# Nanobody substitutions against an N-acetyltransferase domain

The target is an N-acetyltransferase domain-containing protein from Gammaproteobacteria.

Target sequence: MKPDLTGSRIVLRTIGPQDAADLFEIYGNPLTMEFASDPCFTSPAMVVQMMASVVRLEQMGESLEWAIVEREGNRVIGTCGLHSFSETGHSCEVGCLLNAAYWRRGFMSEALGLLFAHATTLGVTCLTADIDADNVRSIALFEKLGFKAHAGRYQRMLPFI

Starting nanobody, numbered sequentially along the chain: EVQLVESGGGVVQPGRSLRLSCAASGFTISDYAMHWVRQAPGKGLEWIGNIRRGGITYYNPSLKSLVTISRDDSTNTLYLQMNSLRAEDTAIYYCARRRPSKLRFFVDLEGLDSWGKGTLVTVSS

Here is the predicted structure of the unmutated complex.
Amino acid sequence: MKPDLTGSRIVLRTIGPQDAADLFEIYGNPLTMEFASDPCFTSPAMVVQMMASVVRLEQMGESLEWAIVEREGNRVIGTCGLHSFSETGHSCEVGCLLNAAYWRRGFMSEALGLLFAHATTLGVTCLTADIDADNVRSIALFEKLGFKAHAGRYQRMLPFI
Amino acid sequence: EVQLVESGGGVVQPGRSLRLSCAASGFTISDYAMHWVRQAPGKGLEWIGNIRRGGITYYNPSLKSLVTISRDDSTNTLYLQMNSLRAEDTAIYYCARRRPSKLRFFVDLEGLDSWGKGTLVTVSS
Repeated sequence: MKPDLTGSRIVLRTIGPQDAADLFEIYGNPLTMEFASDPCFTSPAMVVQMMASVVRLEQMGESLEWAIVEREGNRVIGTCGLHSFSETGHSCEVGCLLNAAYWRRGFMSEALGLLFAHATTLGVTCLTADIDADNVRSIALFEKLGFKAHAGRYQRMLPFI
Repeated sequence: EVQLVESGGGVVQPGRSLRLSCAASGFTISDYAMHWVRQAPGKGLEWIGNIRRGGITYYNPSLKSLVTISRDDSTNTLYLQMNSLRAEDTAIYYCARRRPSKLRFFVDLEGLDSWGKGTLVTVSS
């Protein structure tokens, strides 16, 4: 069971059935989904499938996903998580998505700060991100967060604890 | 060519134990996450558990106390140990290989890219 991670303006928490409408607003918006690896959602049924997949993949040890909840409005404004764990668990990939209405307000930077601190507690020492070369907004964000281009991906090292 | 061959199924009495084997060829099982999945008569697929490349195992919470997954890298063989078998454990048992995916979601059981033909386990008195 993964913990809630609390920041000043957001909380990262487990995705639940109550989030379906907010998630469909995010994943059903082509602007928001422009560079996402998953397909843009065309129906609410895809949200149900997504939520089931999140639970199953966590059970399989393959990913950990959080809803990004804005505290002021009590809304889900995005998701973030860790996936593609190496065999030792010391390396994994970062995935994230933020509702386009909430871009450029520092929310994703805050969310990823919480996520990366948690990754350190899990023993992760290397984070990677697969960012489309045309996704200049995400590249700028991840570079600000200490990621550097490495072998066709972006990479950041974390302290080992 | 990639092949997975399950064996060790059969008729067993309730309360007994059974160990299933999955012999792999065409790839090295320690390079992949390997899974056990079952299908009871008239039911859908049920994920049992996996063993990841580094040897760490994960289990379906409803089955965690009843099963153990292991592998022998020298024989390229995956194992499923099942204990305290019940009639509801009657199913065809499959082993399967996971290939990595770029997708964050929608990579559950349908993302298993190679399956064996299965071995039938029948639990009856």

All structures and binding effects here are computed rather than measured.

## The CDR3 loop around Arg104

What does R104A do to the binder's CDR3 loop?

Prediction: Predicted affinity falls. In the starting design, Arg104 forms a salt bridge with target Glu65, hydrogen-bonds to target Thr79 and rests against target Gly95, while its backbone bonds to target Asp38. Alanine has neither the reach nor the charge for those side-chain contacts, and the variant cannot be placed reliably on the target.

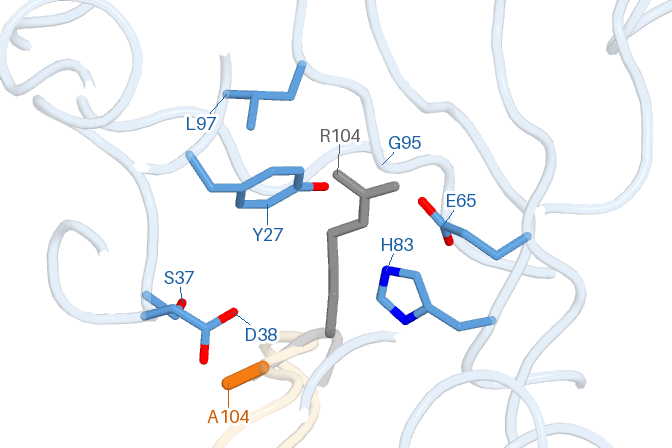
R104A near target Asp38, Glu65 and Gly95, with the old side chain gray, the new one orange and target residues blue. In every panel, a dashed line is a polar contact in that particular model; the text follows the consensus of the predictions, so the two can differ.

Can a larger hydrophobic residue, with R104I, serve in the same place?

Prediction: It comes out behind the starting design. Isoleucine offers more surface than alanine, but cannot pair with target Glu65 or donate a side-chain hydrogen bond to target Thr79. No dependable binding geometry emerges.

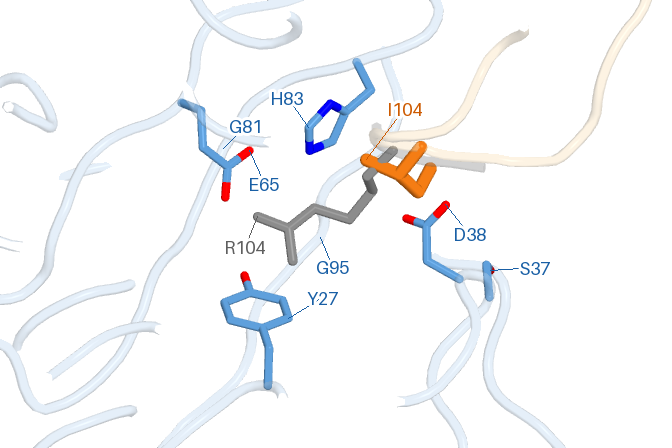
R104I beside target Asp38, Glu65 and His83.

What about an aromatic ring, with R104W?

Prediction: Modelled affinity drops relative to the start, and the binder's placement is again uncertain. Tryptophan is large and can donate a hydrogen bond, but it is rigid and neutral. Together, these substitutions suggest that the site favors a positive charge on a long, flexible side chain.

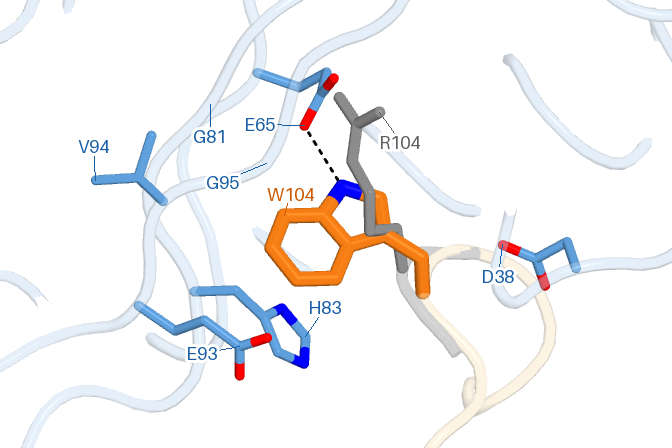
R104W among target Glu65, His83, Glu93 and Gly95.

How do R104S, F105H and L109I fare together?

Prediction: The trio comes out behind the start, with no well-defined complex. Serine gives up arginine's charge. Histidine puts a more polar ring where binder Phe105 nestles among target Tyr27, Asp38, Met50, Val54 and Glu65. Binder Leu109 only grazes target Met60, so it seems the least likely cause, but the effects cannot be separated.

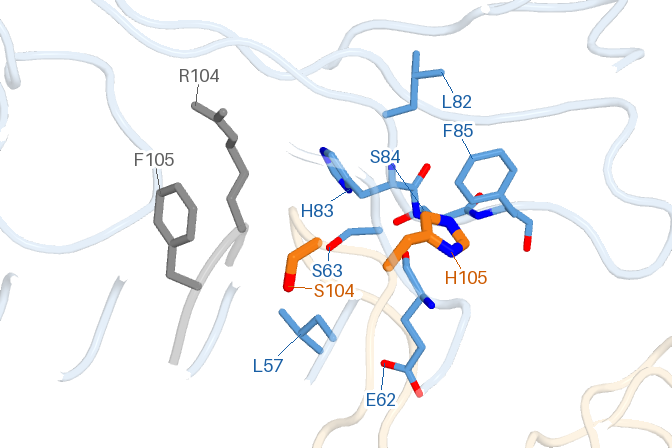
F105H and R104S, shown with target Leu57, Glu62 and His83.

What happens two residues before Arg104, with K102L?

Prediction: Predicted affinity falls, so the starting design remains the best so far. Binder Lys102 makes a backbone hydrogen bond to target Ser37 and a salt bridge with target Asp130. Leucine could keep the backbone bond but not the charge pair. That is a plausible cost, although the variant's own contacts are too uncertain to read.

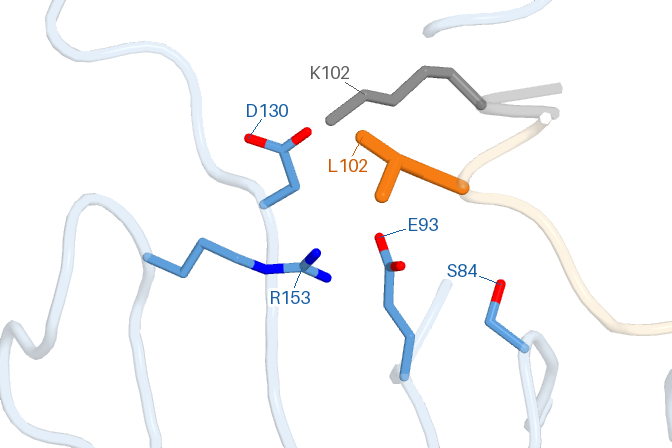
K102L near target Glu93, Asp130 and Arg153.

## CDR2 and CDR3 around target Leu57 to Glu62

How does the binder respond to Y58N in CDR2?

Prediction: Predicted affinity rises, and Y58N is carried forward. Tyr58 lies against target Met60 and Gly61, where a helix gives way to a loop. Asn58 keeps the contact with Met60 and adds a hydrogen bond to its backbone. Helix ends often expose unpaired backbone groups, which may be why a small amide suits this spot.

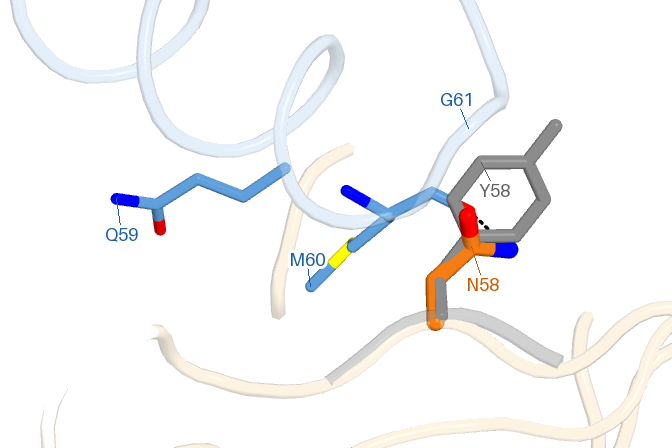
Y58N next to target Gln59, Met60 and Gly61.

What is the combined effect of N50M, F106V and V107G?

Prediction: This variant lands far behind the best design so far and has no trustworthy placement. Methionine cannot reproduce the hydrogen bond from binder Asn50 to the backbone of target Met60. Valine is much smaller than binder Phe106, which touches target Asp38, Pro39, Phe41, Met46, Gln49 and Met50. Glycine removes the side chain that meets target Leu57 and may loosen the loop. Any of these could contribute.

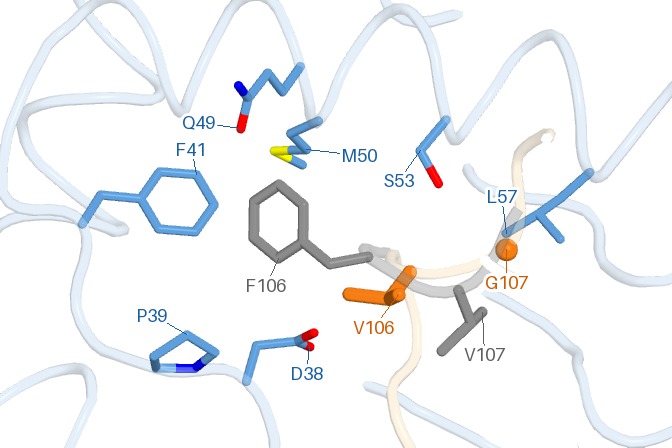
F106V and V107G with target Pro39, Phe41, Met50 and Leu57.

What if V107R puts a charge at one of those positions?

Prediction: Predicted affinity rises sharply, making this the best design so far. Like valine, Arg107 leans on target Leu57, but it also forms a salt bridge with target Glu62. Its hydrocarbon stem apparently does valine's job while its tip reaches the acid.

Other contacts shift too. Binder Trp47 now meets target Arg56, and binder Asp108 meets target Met60, while binder Leu103 leaves target Ser37. The backbone bond to target Ser53 passes from binder Phe105 to Phe106, which loses its bond to target Asp38.

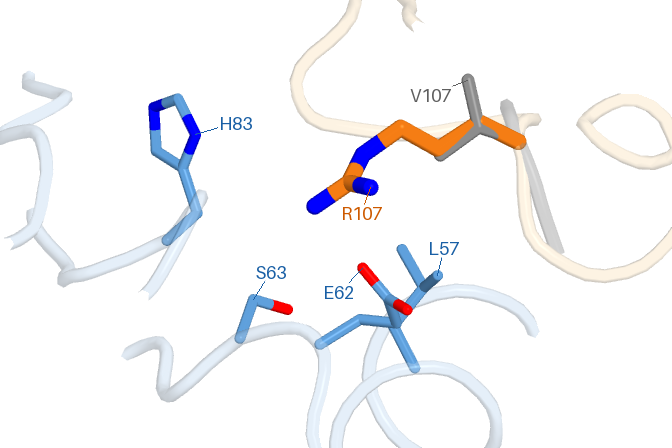
V107R alongside target Leu57, Glu62, Ser63 and His83.

Does R52K, which exchanges one positive residue for another, matter?

Prediction: Computed affinity is about unchanged, and Arg52 stays. Lysine keeps the salt bridge with target Glu62 and the hydrogen bond to the backbone of target Gly61, but loses the one to target Phe85. That bond appears dispensable, or is offset by new CDR3 backbone bonds to target Ser37 and Asp38.

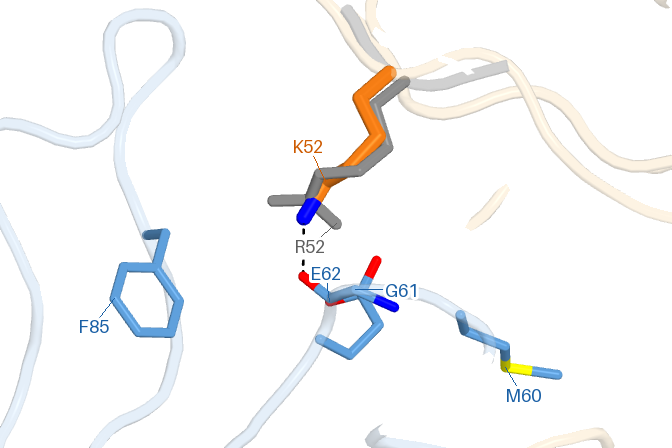
R52K facing target Gly61, Glu62 and Phe85.

What happens when R52K comes with Y59R and F105D?

Prediction: Predicted affinity falls steeply, and no reliable complex emerges. R52K is neutral alone, and binder Tyr59 has no consistent target contact, so suspicion rests on F105D. It replaces a ring lying against target Tyr27, Met50 and Val54 with a short acid, which target Asp38 and Glu65 would probably repel.

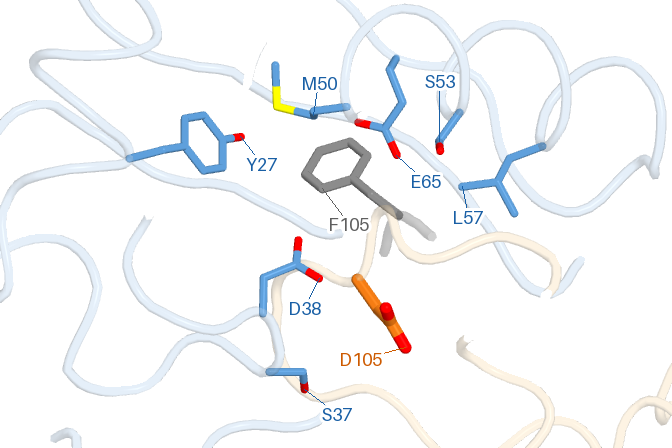
F105D amid target Tyr27, Asp38, Met50 and Glu65.

## The rim of the interface

Does a more flexible side chain, with L103M, change anything?

Prediction: The variant draws level with the best design so far and is not kept. Leucine and methionine both rest against target Asp38, so either seems adequate. An added contact between binder Phe106 and target Pro39 brings no clear benefit.

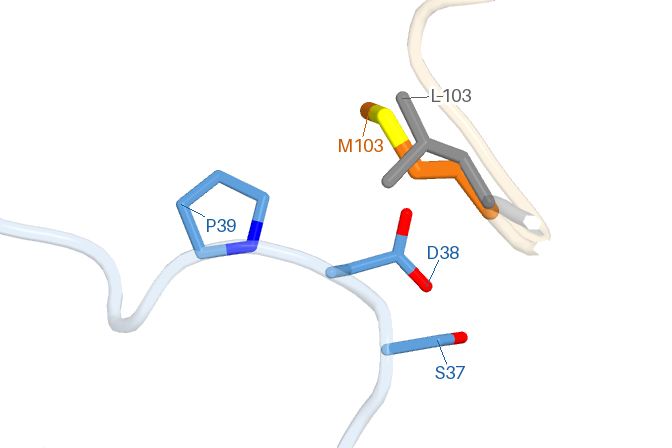
L103M by target Ser37, Asp38 and Pro39.

What does Y59R do on its own?

Prediction: Predicted affinity holds steady, and Tyr59 is retained. Neither residue touches the target consistently, though elsewhere binder Arg107 gains a bond to the backbone of target Glu62. With Y59R and R52K each neutral alone, F105D is the likeliest cause of the large loss when all three are combined.

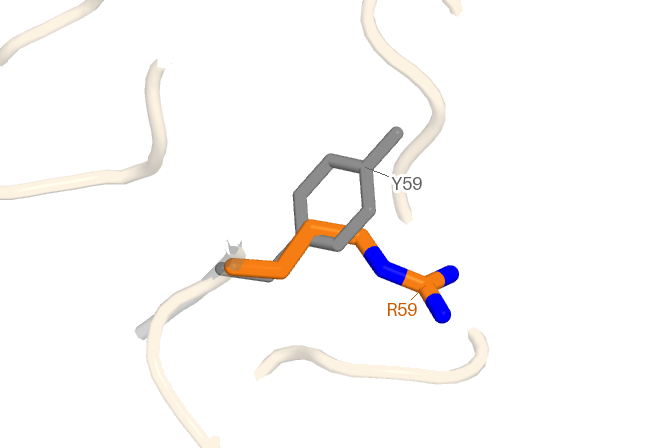
Y59R, with no target residue close enough to be drawn.

How about adding a hydroxyl to CDR1 with A33S?

Prediction: The two designs come out about even, so Ala33 stays. Alanine and serine both merely brush target Glu62, and the hydroxyl finds no steady partner on the target. Binder Asp108 gains a salt bridge with target Arg56, without a clear change in modelled affinity.

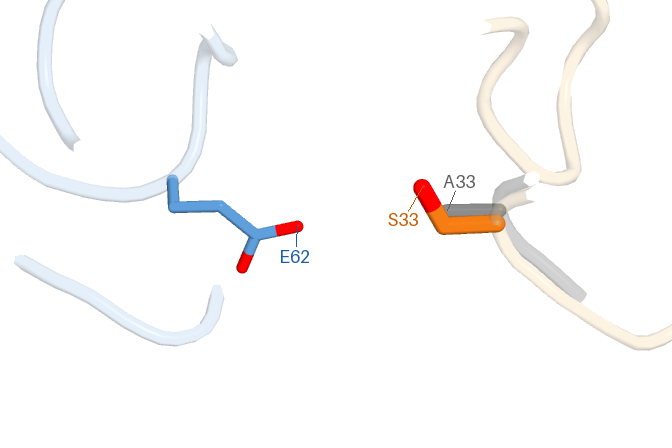
A33S near target Glu62.

## CDR2 and the CDR3 residues facing target Gln49 and Met50

What comes of combining R52K, N58Y and E110R?

Prediction: The combination comes out ahead, and all three substitutions are carried forward. Binder Glu110 has no lasting target contact, whereas Arg110 hydrogen-bonds to target Gln49. Lys52 keeps the salt bridge with target Glu62, and Tyr58 trades asparagine's hydrogen bond for packing against target Met60 and Gly61. The backbones of binder Phe105 and Phe106 regain their bonds to target Ser53 and Asp38, respectively.

E110R is a tempting explanation, since R52K is neutral alone and N58Y undoes an earlier gain. No step isolates it, however, so the credit belongs to the set.

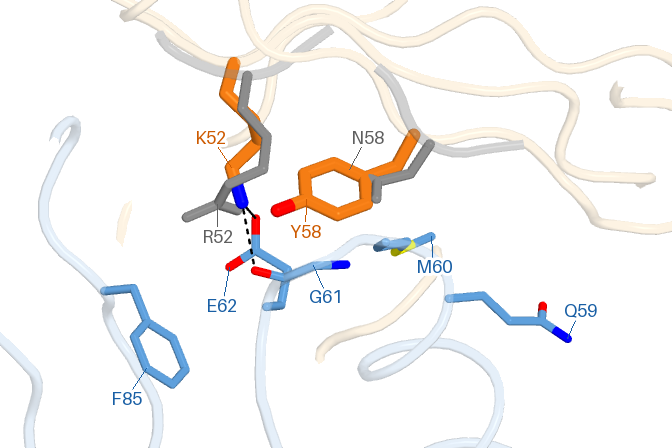
R52K and N58Y with target Met60, Gly61, Glu62 and Phe85.

How does the design fare with F105L, F106L and R110E?

Prediction: It comes out far behind the best design so far. Both leucines keep the backbone hydrogen bonds, but Leu105 no longer reaches target Val54, and Leu106 loses its packing against target Asp38. Glu110 only skims target Gln49. Elsewhere, binder Trp47, Arg98 and Leu103 each lose a packing contact. Leucine may fill these sites less fully than a broad aromatic ring, although the loss of Arg110 could share the responsibility.

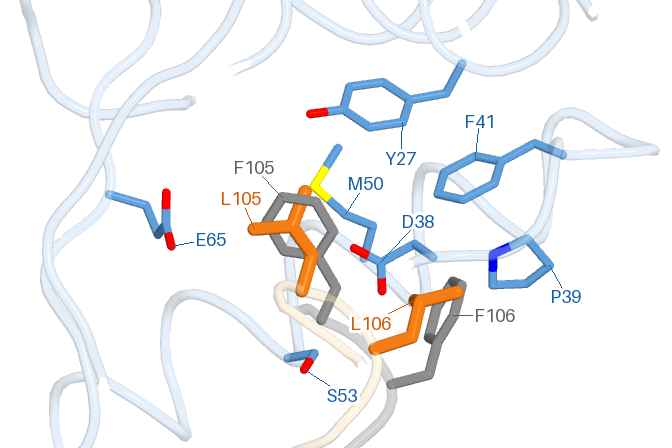
F105L and F106L among target Tyr27, Asp38, Phe41 and Met50.

## The whole interface

The best design overall differs from the start by R52K, V107R and E110R. It comes out far ahead of the start in the prediction, with a confidently modelled interface.

Final sequence: EVQLVESGGGVVQPGRSLRLSCAASGFTISDYAMHWVRQAPGKGLEWIGNIKRGGITYYNPSLKSLVTISRDDSTNTLYLQMNSLRAEDTAIYYCARRRPSKLRFFRDLRGLDSWGKGTLVTVSS

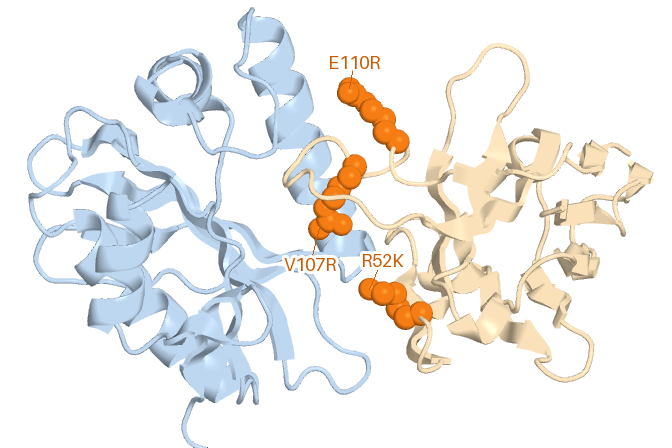
The final complex, with the target pale blue, the binder pale orange and the side chains that differ from the start as orange spheres.

The predictions favor an interface carried by CDR3. At binder position 104 they prefer arginine, paired with target Glu65, and at 107 another arginine, which lies along target Leu57 and reaches target Glu62. Phenylalanines at 105 and 106 cover the largely hydrophobic surface around target Tyr27, Phe41 and Met50, and Arg110 bonds to target Gln49, though the evidence for these three comes only from combined substitutions.

In CDR2, lysine or arginine at 52 can pair with target Glu62, while binder Asn50 bonds to the backbone of target Met60. At 58, asparagine comes out ahead as a single substitution, yet the best design has tyrosine. The changes tried at 33, 59 and 103 make little predicted difference.

The predictions argue against neutral replacements for binder Arg104, and against shrinking the aromatic pair or putting an acid at 105. They also favor lysine over leucine at 102, even though its salt bridge with target Asp130 is absent from the final complex.